Client: The target is the MafI family immunity protein from Conchiformibius steedae: MELANIKELIKIGMHYLDNLFKSNPDMLDIEYQIDEFNHDWEIAYHIVSVYSIKPVFILTDLLNKDDETIAEYRLILDQNKNFLDEFFIAYN

The starting minibinder is: MERLPIAKVRSSNWKFEIEPDEEDGVVRIRATNPGLPFTVFVVIPLEHVTREVWREVMRQVVEVAMTGDLSRVRVLDDEPPFTLSEHPR

A model of the two together, with the target as the first chain:
Amino acid sequence: MELANIKELIKIGMHYLDNLFKSNPDMLDIEYQIDEFNHDWEIAYHIVSVYSIKPVFILTDLLNKDDETIAEYRLILDQNKNFLDEFFIAYN
Amino acid sequence: MERLPIAKVRSSNWKFEIEPDEEDGVVRIRATNPGLPFTVFVVIPLEHVTREVWREVMRQVVEVAMTGDLSRVRVLDDEPPFTLSEHPR
Repeated sequence: MELANIKELIKIGMHYLDNLFKSNPDMLDIEYQIDEFNHDWEIAYHIVSVYSIKPVFILTDLLNKDDETIAEYRLILDQNKNFLDEFFIAYN
Repeated sequence: MERLPIAKVRSSNWKFEIEPDEEDGVVRIRATNPGLPFTVFVVIPLEHVTREVWREVMRQVVEVAMTGDLSRVRVLDDEPPFTLSEHPR
């Protein structure tokens, strides 16, 4: 996977996460801005999913503050980088 | 009952319902997706509900939801196991 492709995927991930925060300001019990977190992105290529018989991209971000994971975001994209689904999990 | 360390979960295609049942001493988690023929259903003993357990359970629920594959589930303290069903009871 090329470095440029990884950077593009992370930008897409941040875009969807930012939109989610803007439309759901009460997702966390403590009001944090998206830029207050340390974002630890991981990109995976999954052969098996319920979304497609073809492989999908799974983008995972751990939203960390003070060395603690406060939330986790997952974004599922098809091979053309189109949105399939997302999950946001907050641990408060 | 004291307050649980509650995870809030949001998804575009999945609906999550988290329901404590003090009478049975468990918490039930149900994840449904109208586009899929199955439900992810998890039962956790209330005595095991810590922040670490919630984090691990929610990660596994999401993993099962994404893959439809229970073979990747780790048993939490031998009970209760995850289930996939076409419809909740």

Consultant: All structures and changes in binding discussed here are computed predictions, unconfirmed by measurement.

Client: Is the binder edit R72T harmful or helpful?

Consultant: Neither, by prediction. This loop arginine only grazes target H46, and threonine makes no lasting contact. Binder R59 also loses its salt bridge to target E72, apparently at little cost. The starting design remains the incumbent.

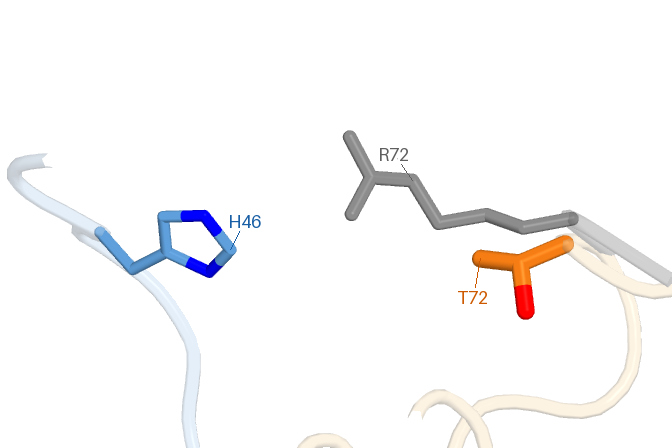
R72T near target H46, with the old side chain gray, the new one orange and target residues blue. In every panel, a dashed line is a polar contact in that particular model; the text goes by what most predictions agree on, which may be fewer bonds.

Client: Does R10A/R51T improve complementarity at the interface?

Consultant: No, predicted binding is about the same, so the incumbent stays. In the binder's first strand, A10 keeps arginine's packing against target M27 and its backbone hydrogen bond to target F88. On the helix, T51 gives up a salt bridge to target E68, which seems dispensable here.

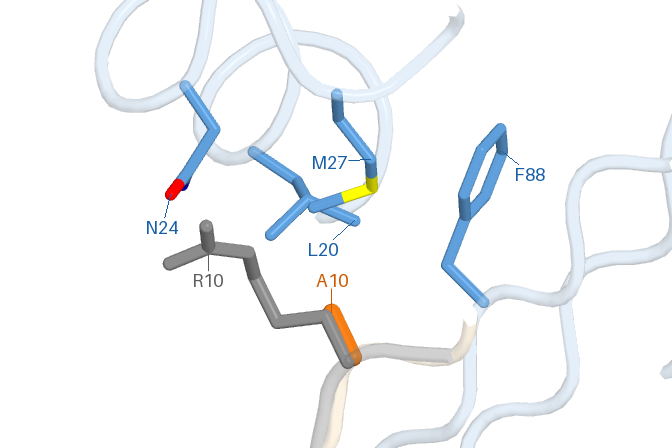
R10A with target L20, N24, M27 and F88.

Client: Does S11N/V62M strengthen the binder's hold?

Consultant: No, predicted binding gets weaker. In the incumbent, strand residue S11 hydrogen-bonds to target D85 and the E86 backbone and lies against target F87. Helix residue V62 touches target R74, F87 and I89. Larger side chains may crowd this area, but the variant has no reliable pose, and neither edit can be singled out.

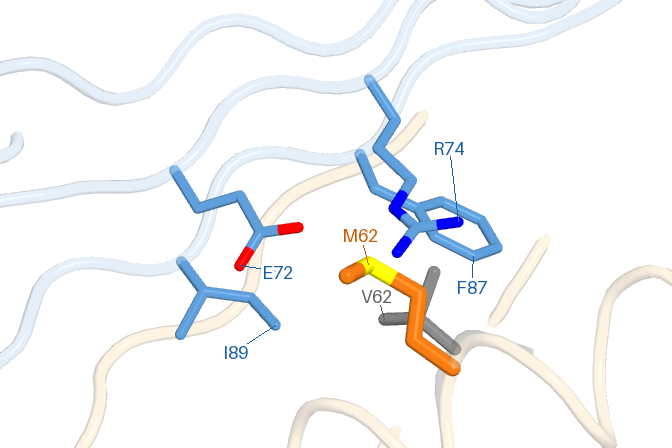
V62M with target E72, R74, F87 and I89.

Client: Is the R10G/S11Q variant an improvement over the incumbent?

Consultant: No, it's a large predicted step backward, and its placement on the target is uncertain. Glycine could loosen the strand that pairs with target F88, while glutamine may not fit serine's niche beside target D85. Either or both could be responsible.

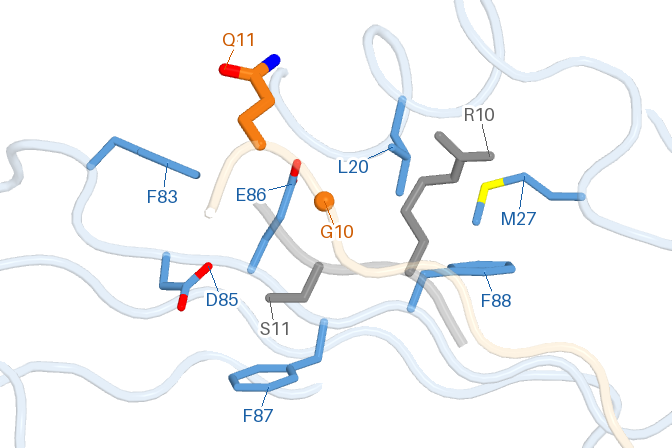
R10G/S11Q laid onto the earlier design's pose, with target M27, D85, E86, F87 and F88 among the residues drawn.

Client: How would A7P/N13Q change engagement with the target?

Consultant: It strengthens predicted engagement and becomes the incumbent. Both edits sit in loops. A7 only skims the target, whereas P7 rests against target Y91. Q13 loses asparagine's side-chain hydrogen bond to target D85, keeps the other contacts with target L84 and D85, and reaches target Y51. Added aromatic packing may outweigh the losses, which include links from binder S12 to target E86 and binder R59 to target E72. The credit belongs to the pair.

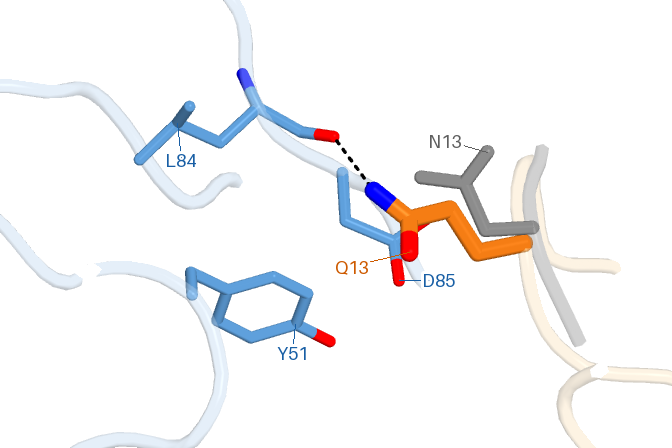
N13Q with target Y51, L84 and D85.

Client: Is R55K/V62A harmful or helpful?

Consultant: Very harmful, according to the prediction. On the helix, K55 still touches target Y91 but loses target T69, while A62 still touches target R74 but loses target F87. Thinner packing is a plausible cause, though the two edits' shares are unknown.

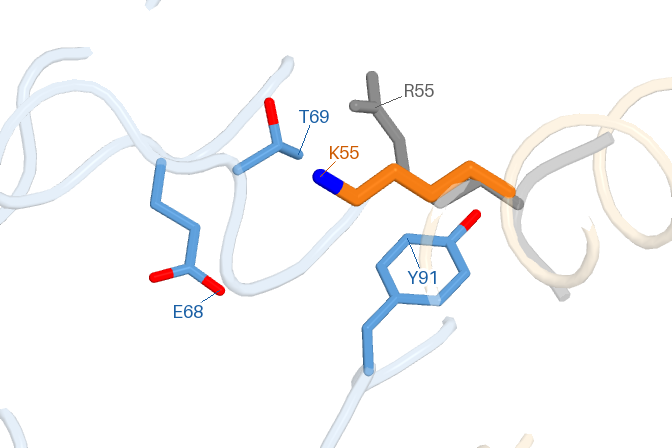
R55K with target E68, T69 and Y91.

Client: Does L36G improve complementarity?

Consultant: No, computed binding is essentially unchanged. Glycine removes this loop's contact with target V50, perhaps cheaply because binder F38 also covers that valine. The incumbent keeps L36.

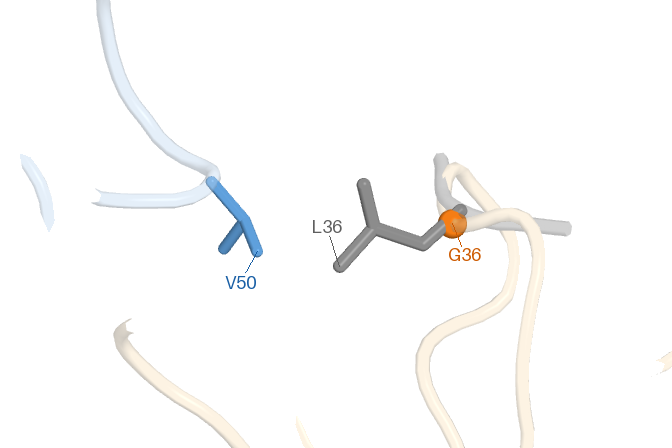
L36G with target V50.

Client: Does L36M/R51N strengthen the hold on the target?

Consultant: No, modelled binding weakens. M36 keeps contact with target V50 and adds target Y51, while N51 loses arginine's salt bridge to target E68 and hydrogen bond to the target T69 backbone. Those losses might matter, but an earlier variant tolerates R51T, so the contacts don't fully explain this.

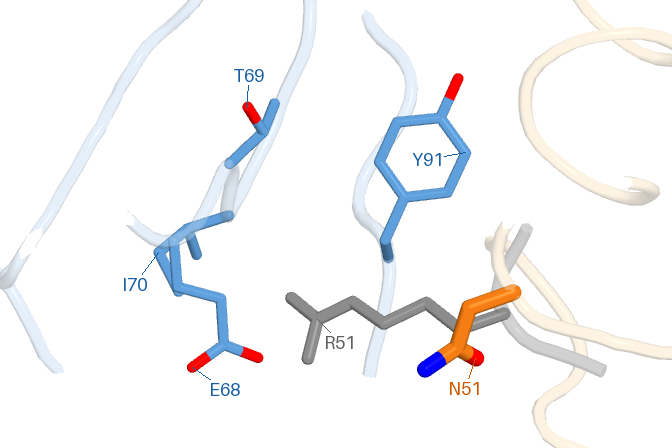
R51N with target E68, T69, I70 and Y91.

Client: Is S11A/M66E an improvement over the incumbent?

Consultant: No, it's predicted to be far worse, with no trustworthy pose. The incumbent's helix residue M66 nestles among target Y51, I58, R74, I76 and F87. Burying a charged glutamate in that largely nonpolar patch is probably costly, but alanine also removes the hydrogen-bonding hydroxyl of binder S11.

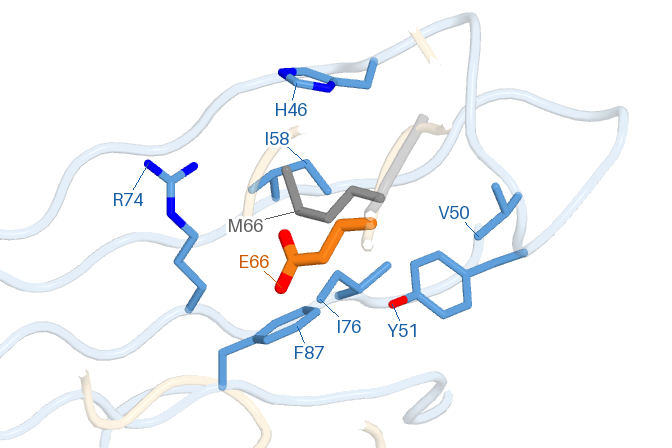
M66E laid onto the earlier design's pose, with target H46, V50, Y51, I58, R74, I76 and F87.

Client: How would S12R change engagement?

Consultant: It strengthens modelled engagement and joins the incumbent. Like serine, this loop arginine touches target F83 and hydrogen-bonds through its backbone to target D85 and E86. It loses some packing against target D85 but adds a salt bridge to target E86. That charge pairing with an acidic stretch is the likely benefit.

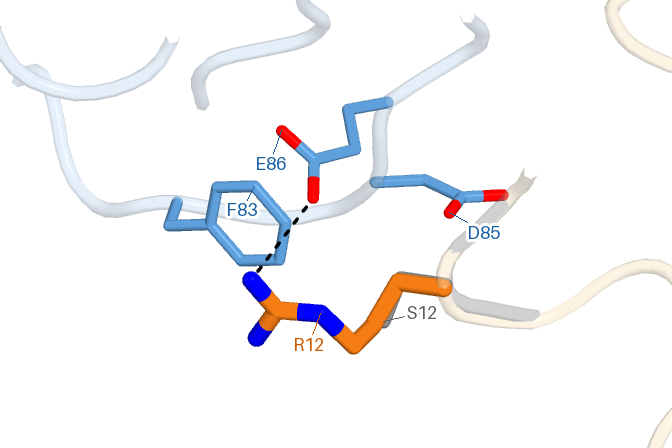
S12R with target F83, D85 and E86.

Client: Is A65I harmful or helpful?

Consultant: Neither, the prediction suggests, so A65 stays. Both side chains touch target F87 from the helix. Binder R51 and W54 gain packing against target Y91, while binder E63 loses its salt bridge to target R74, and these changes may cancel.

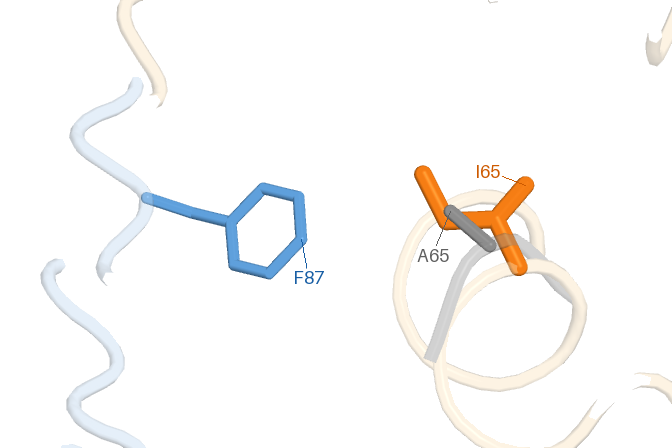
A65I with target F87.

Client: Does V9Q improve complementarity?

Consultant: No, predicted binding worsens sharply. V9, in the first strand, sits against target I89, whereas glutamine only brushes target F88 and I89. Valine is nonpolar and favors strand geometry, so a flexible, polar replacement probably sacrifices both advantages.

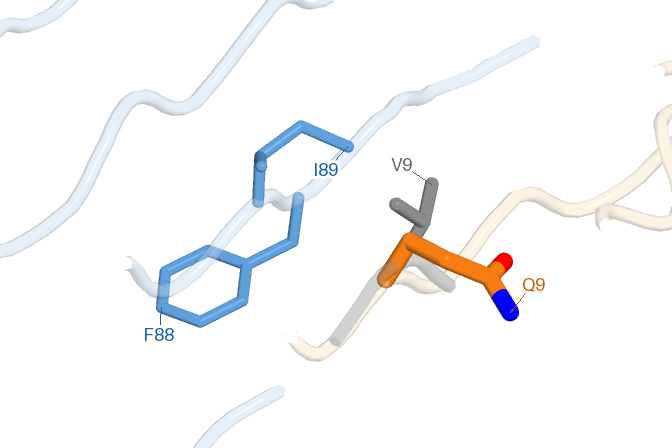
V9Q with target F88 and I89.

Client: With R12 in place, does S11A/M66E strengthen the binder's hold?

Consultant: No, computed binding is again far weaker, and the pose is unresolved. The R12 edit apparently cannot compensate for removing serine's hydroxyl while also putting a charge at methionine's packing site.

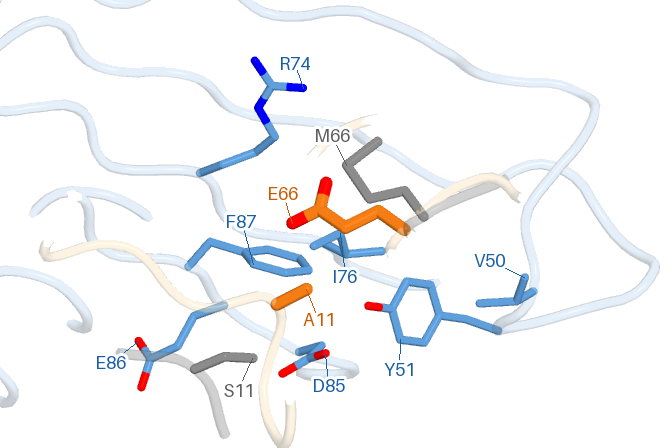
S11A/M66E laid onto the earlier design's pose, with target V50, Y51, R74, I76, D85, E86 and F87.

Client: Is S11D/Q13K an improvement over the incumbent?

Consultant: No, it's a major predicted setback, and the variant cannot be placed with confidence. Aspartate would bring negative charge beside target D85 and E86, and lysine might disturb glutamine's fit against target Y51 and D85. Every variant replacing binder S11 fares worse, which suggests a need for serine, though each also carries a second edit.

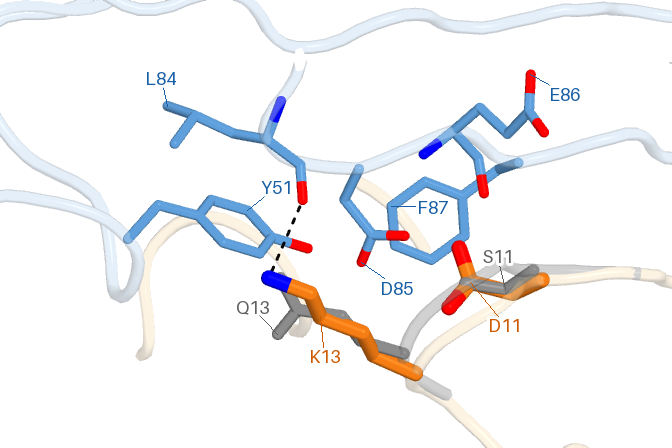
S11D/Q13K with target Y51, L84, D85, E86 and F87.

Client: How would L4P/K8I change engagement?

Consultant: It strengthens predicted engagement, and both edits enter the incumbent. Loop position 4 has no persistent target contact with either residue. In the first strand, I8 keeps the backbone hydrogen bond to target A90 but loses lysine's contact with target L28 and salt bridge to target D29. Elsewhere, binder R51 gains a hydrogen bond to the target N92 backbone, and binder R55 a salt bridge to target E68. Proline may stiffen the loop and isoleucine may steady the strand, but their own contacts don't explain the gain.

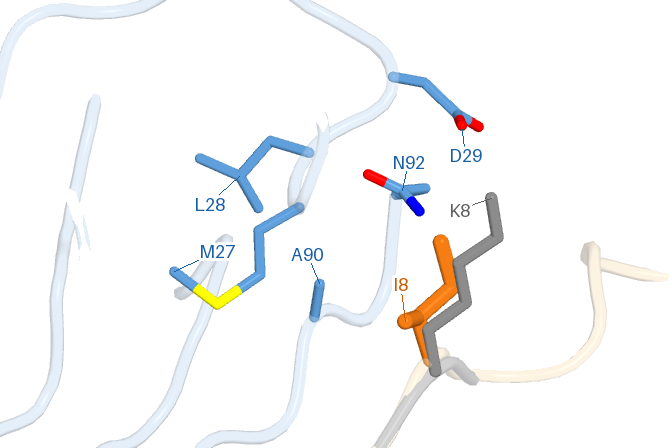
K8I with target M27, L28, D29, A90 and N92.

Client: Is I8K/A65I harmful or helpful?

Consultant: Harmful, by prediction. K8 restores the salt bridge to target D29, and I65 touches target F87 as alanine does. Since A65I alone is neutral in an earlier incumbent, I8K is the likelier cause. Suiting the strand may matter more at this position than pairing charges.

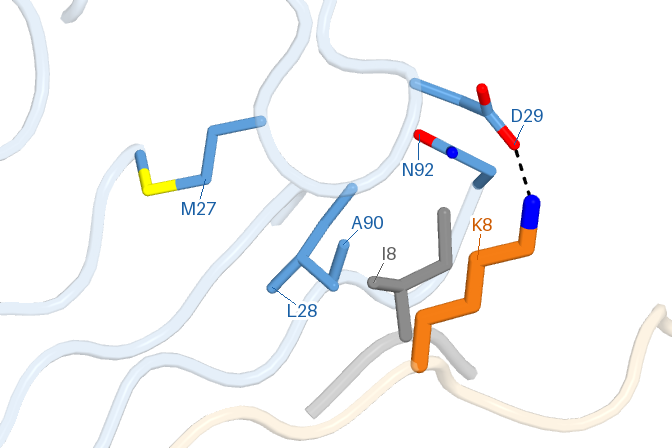
I8K with target M27, L28, D29, A90 and N92.

Client: Which design is best overall?

Consultant: The incumbent carrying L4P/A7P/K8I/S12R/N13Q, which has a confidently modelled interface and is predicted to bind far better than the start: MERPPIPIVRSRQWKFEIEPDEEDGVVRIRATNPGLPFTVFVVIPLEHVTREVWREVMRQVVEVAMTGDLSRVRVLDDEPPFTLSEHPR

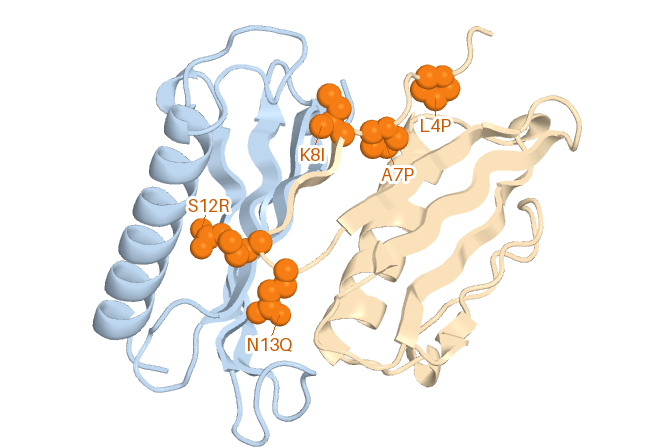
The final complex, with the target pale blue, the binder pale orange and side chains that differ from the start as orange spheres.

Client: What does this target want from a binder?

Consultant: The predictions favor a binder strand and adjoining loop that pair backbone to backbone with target E86, F88 and A90. Along that stretch they favor branched, nonpolar V9 and probably I8, a small hydroxyl at S11, and positive R12 facing target E86. P7 and Q13, which reach target tyrosines, are supported as a pair, and P4 only together with I8.

On the binder helix, they favor keeping nonpolar V62 and M66 around target F87, and R55 by target E68, T69 and Y91, though that evidence comes from paired edits. Binder positions 36, 65 and 72 each tolerate a substitution on their own.

The predictions argue against polar glutamine at binder position 9. With less certainty about the individual edits, they also disfavor replacing S11, putting glycine in the pairing strand, resizing V62 or placing an acid at position 66.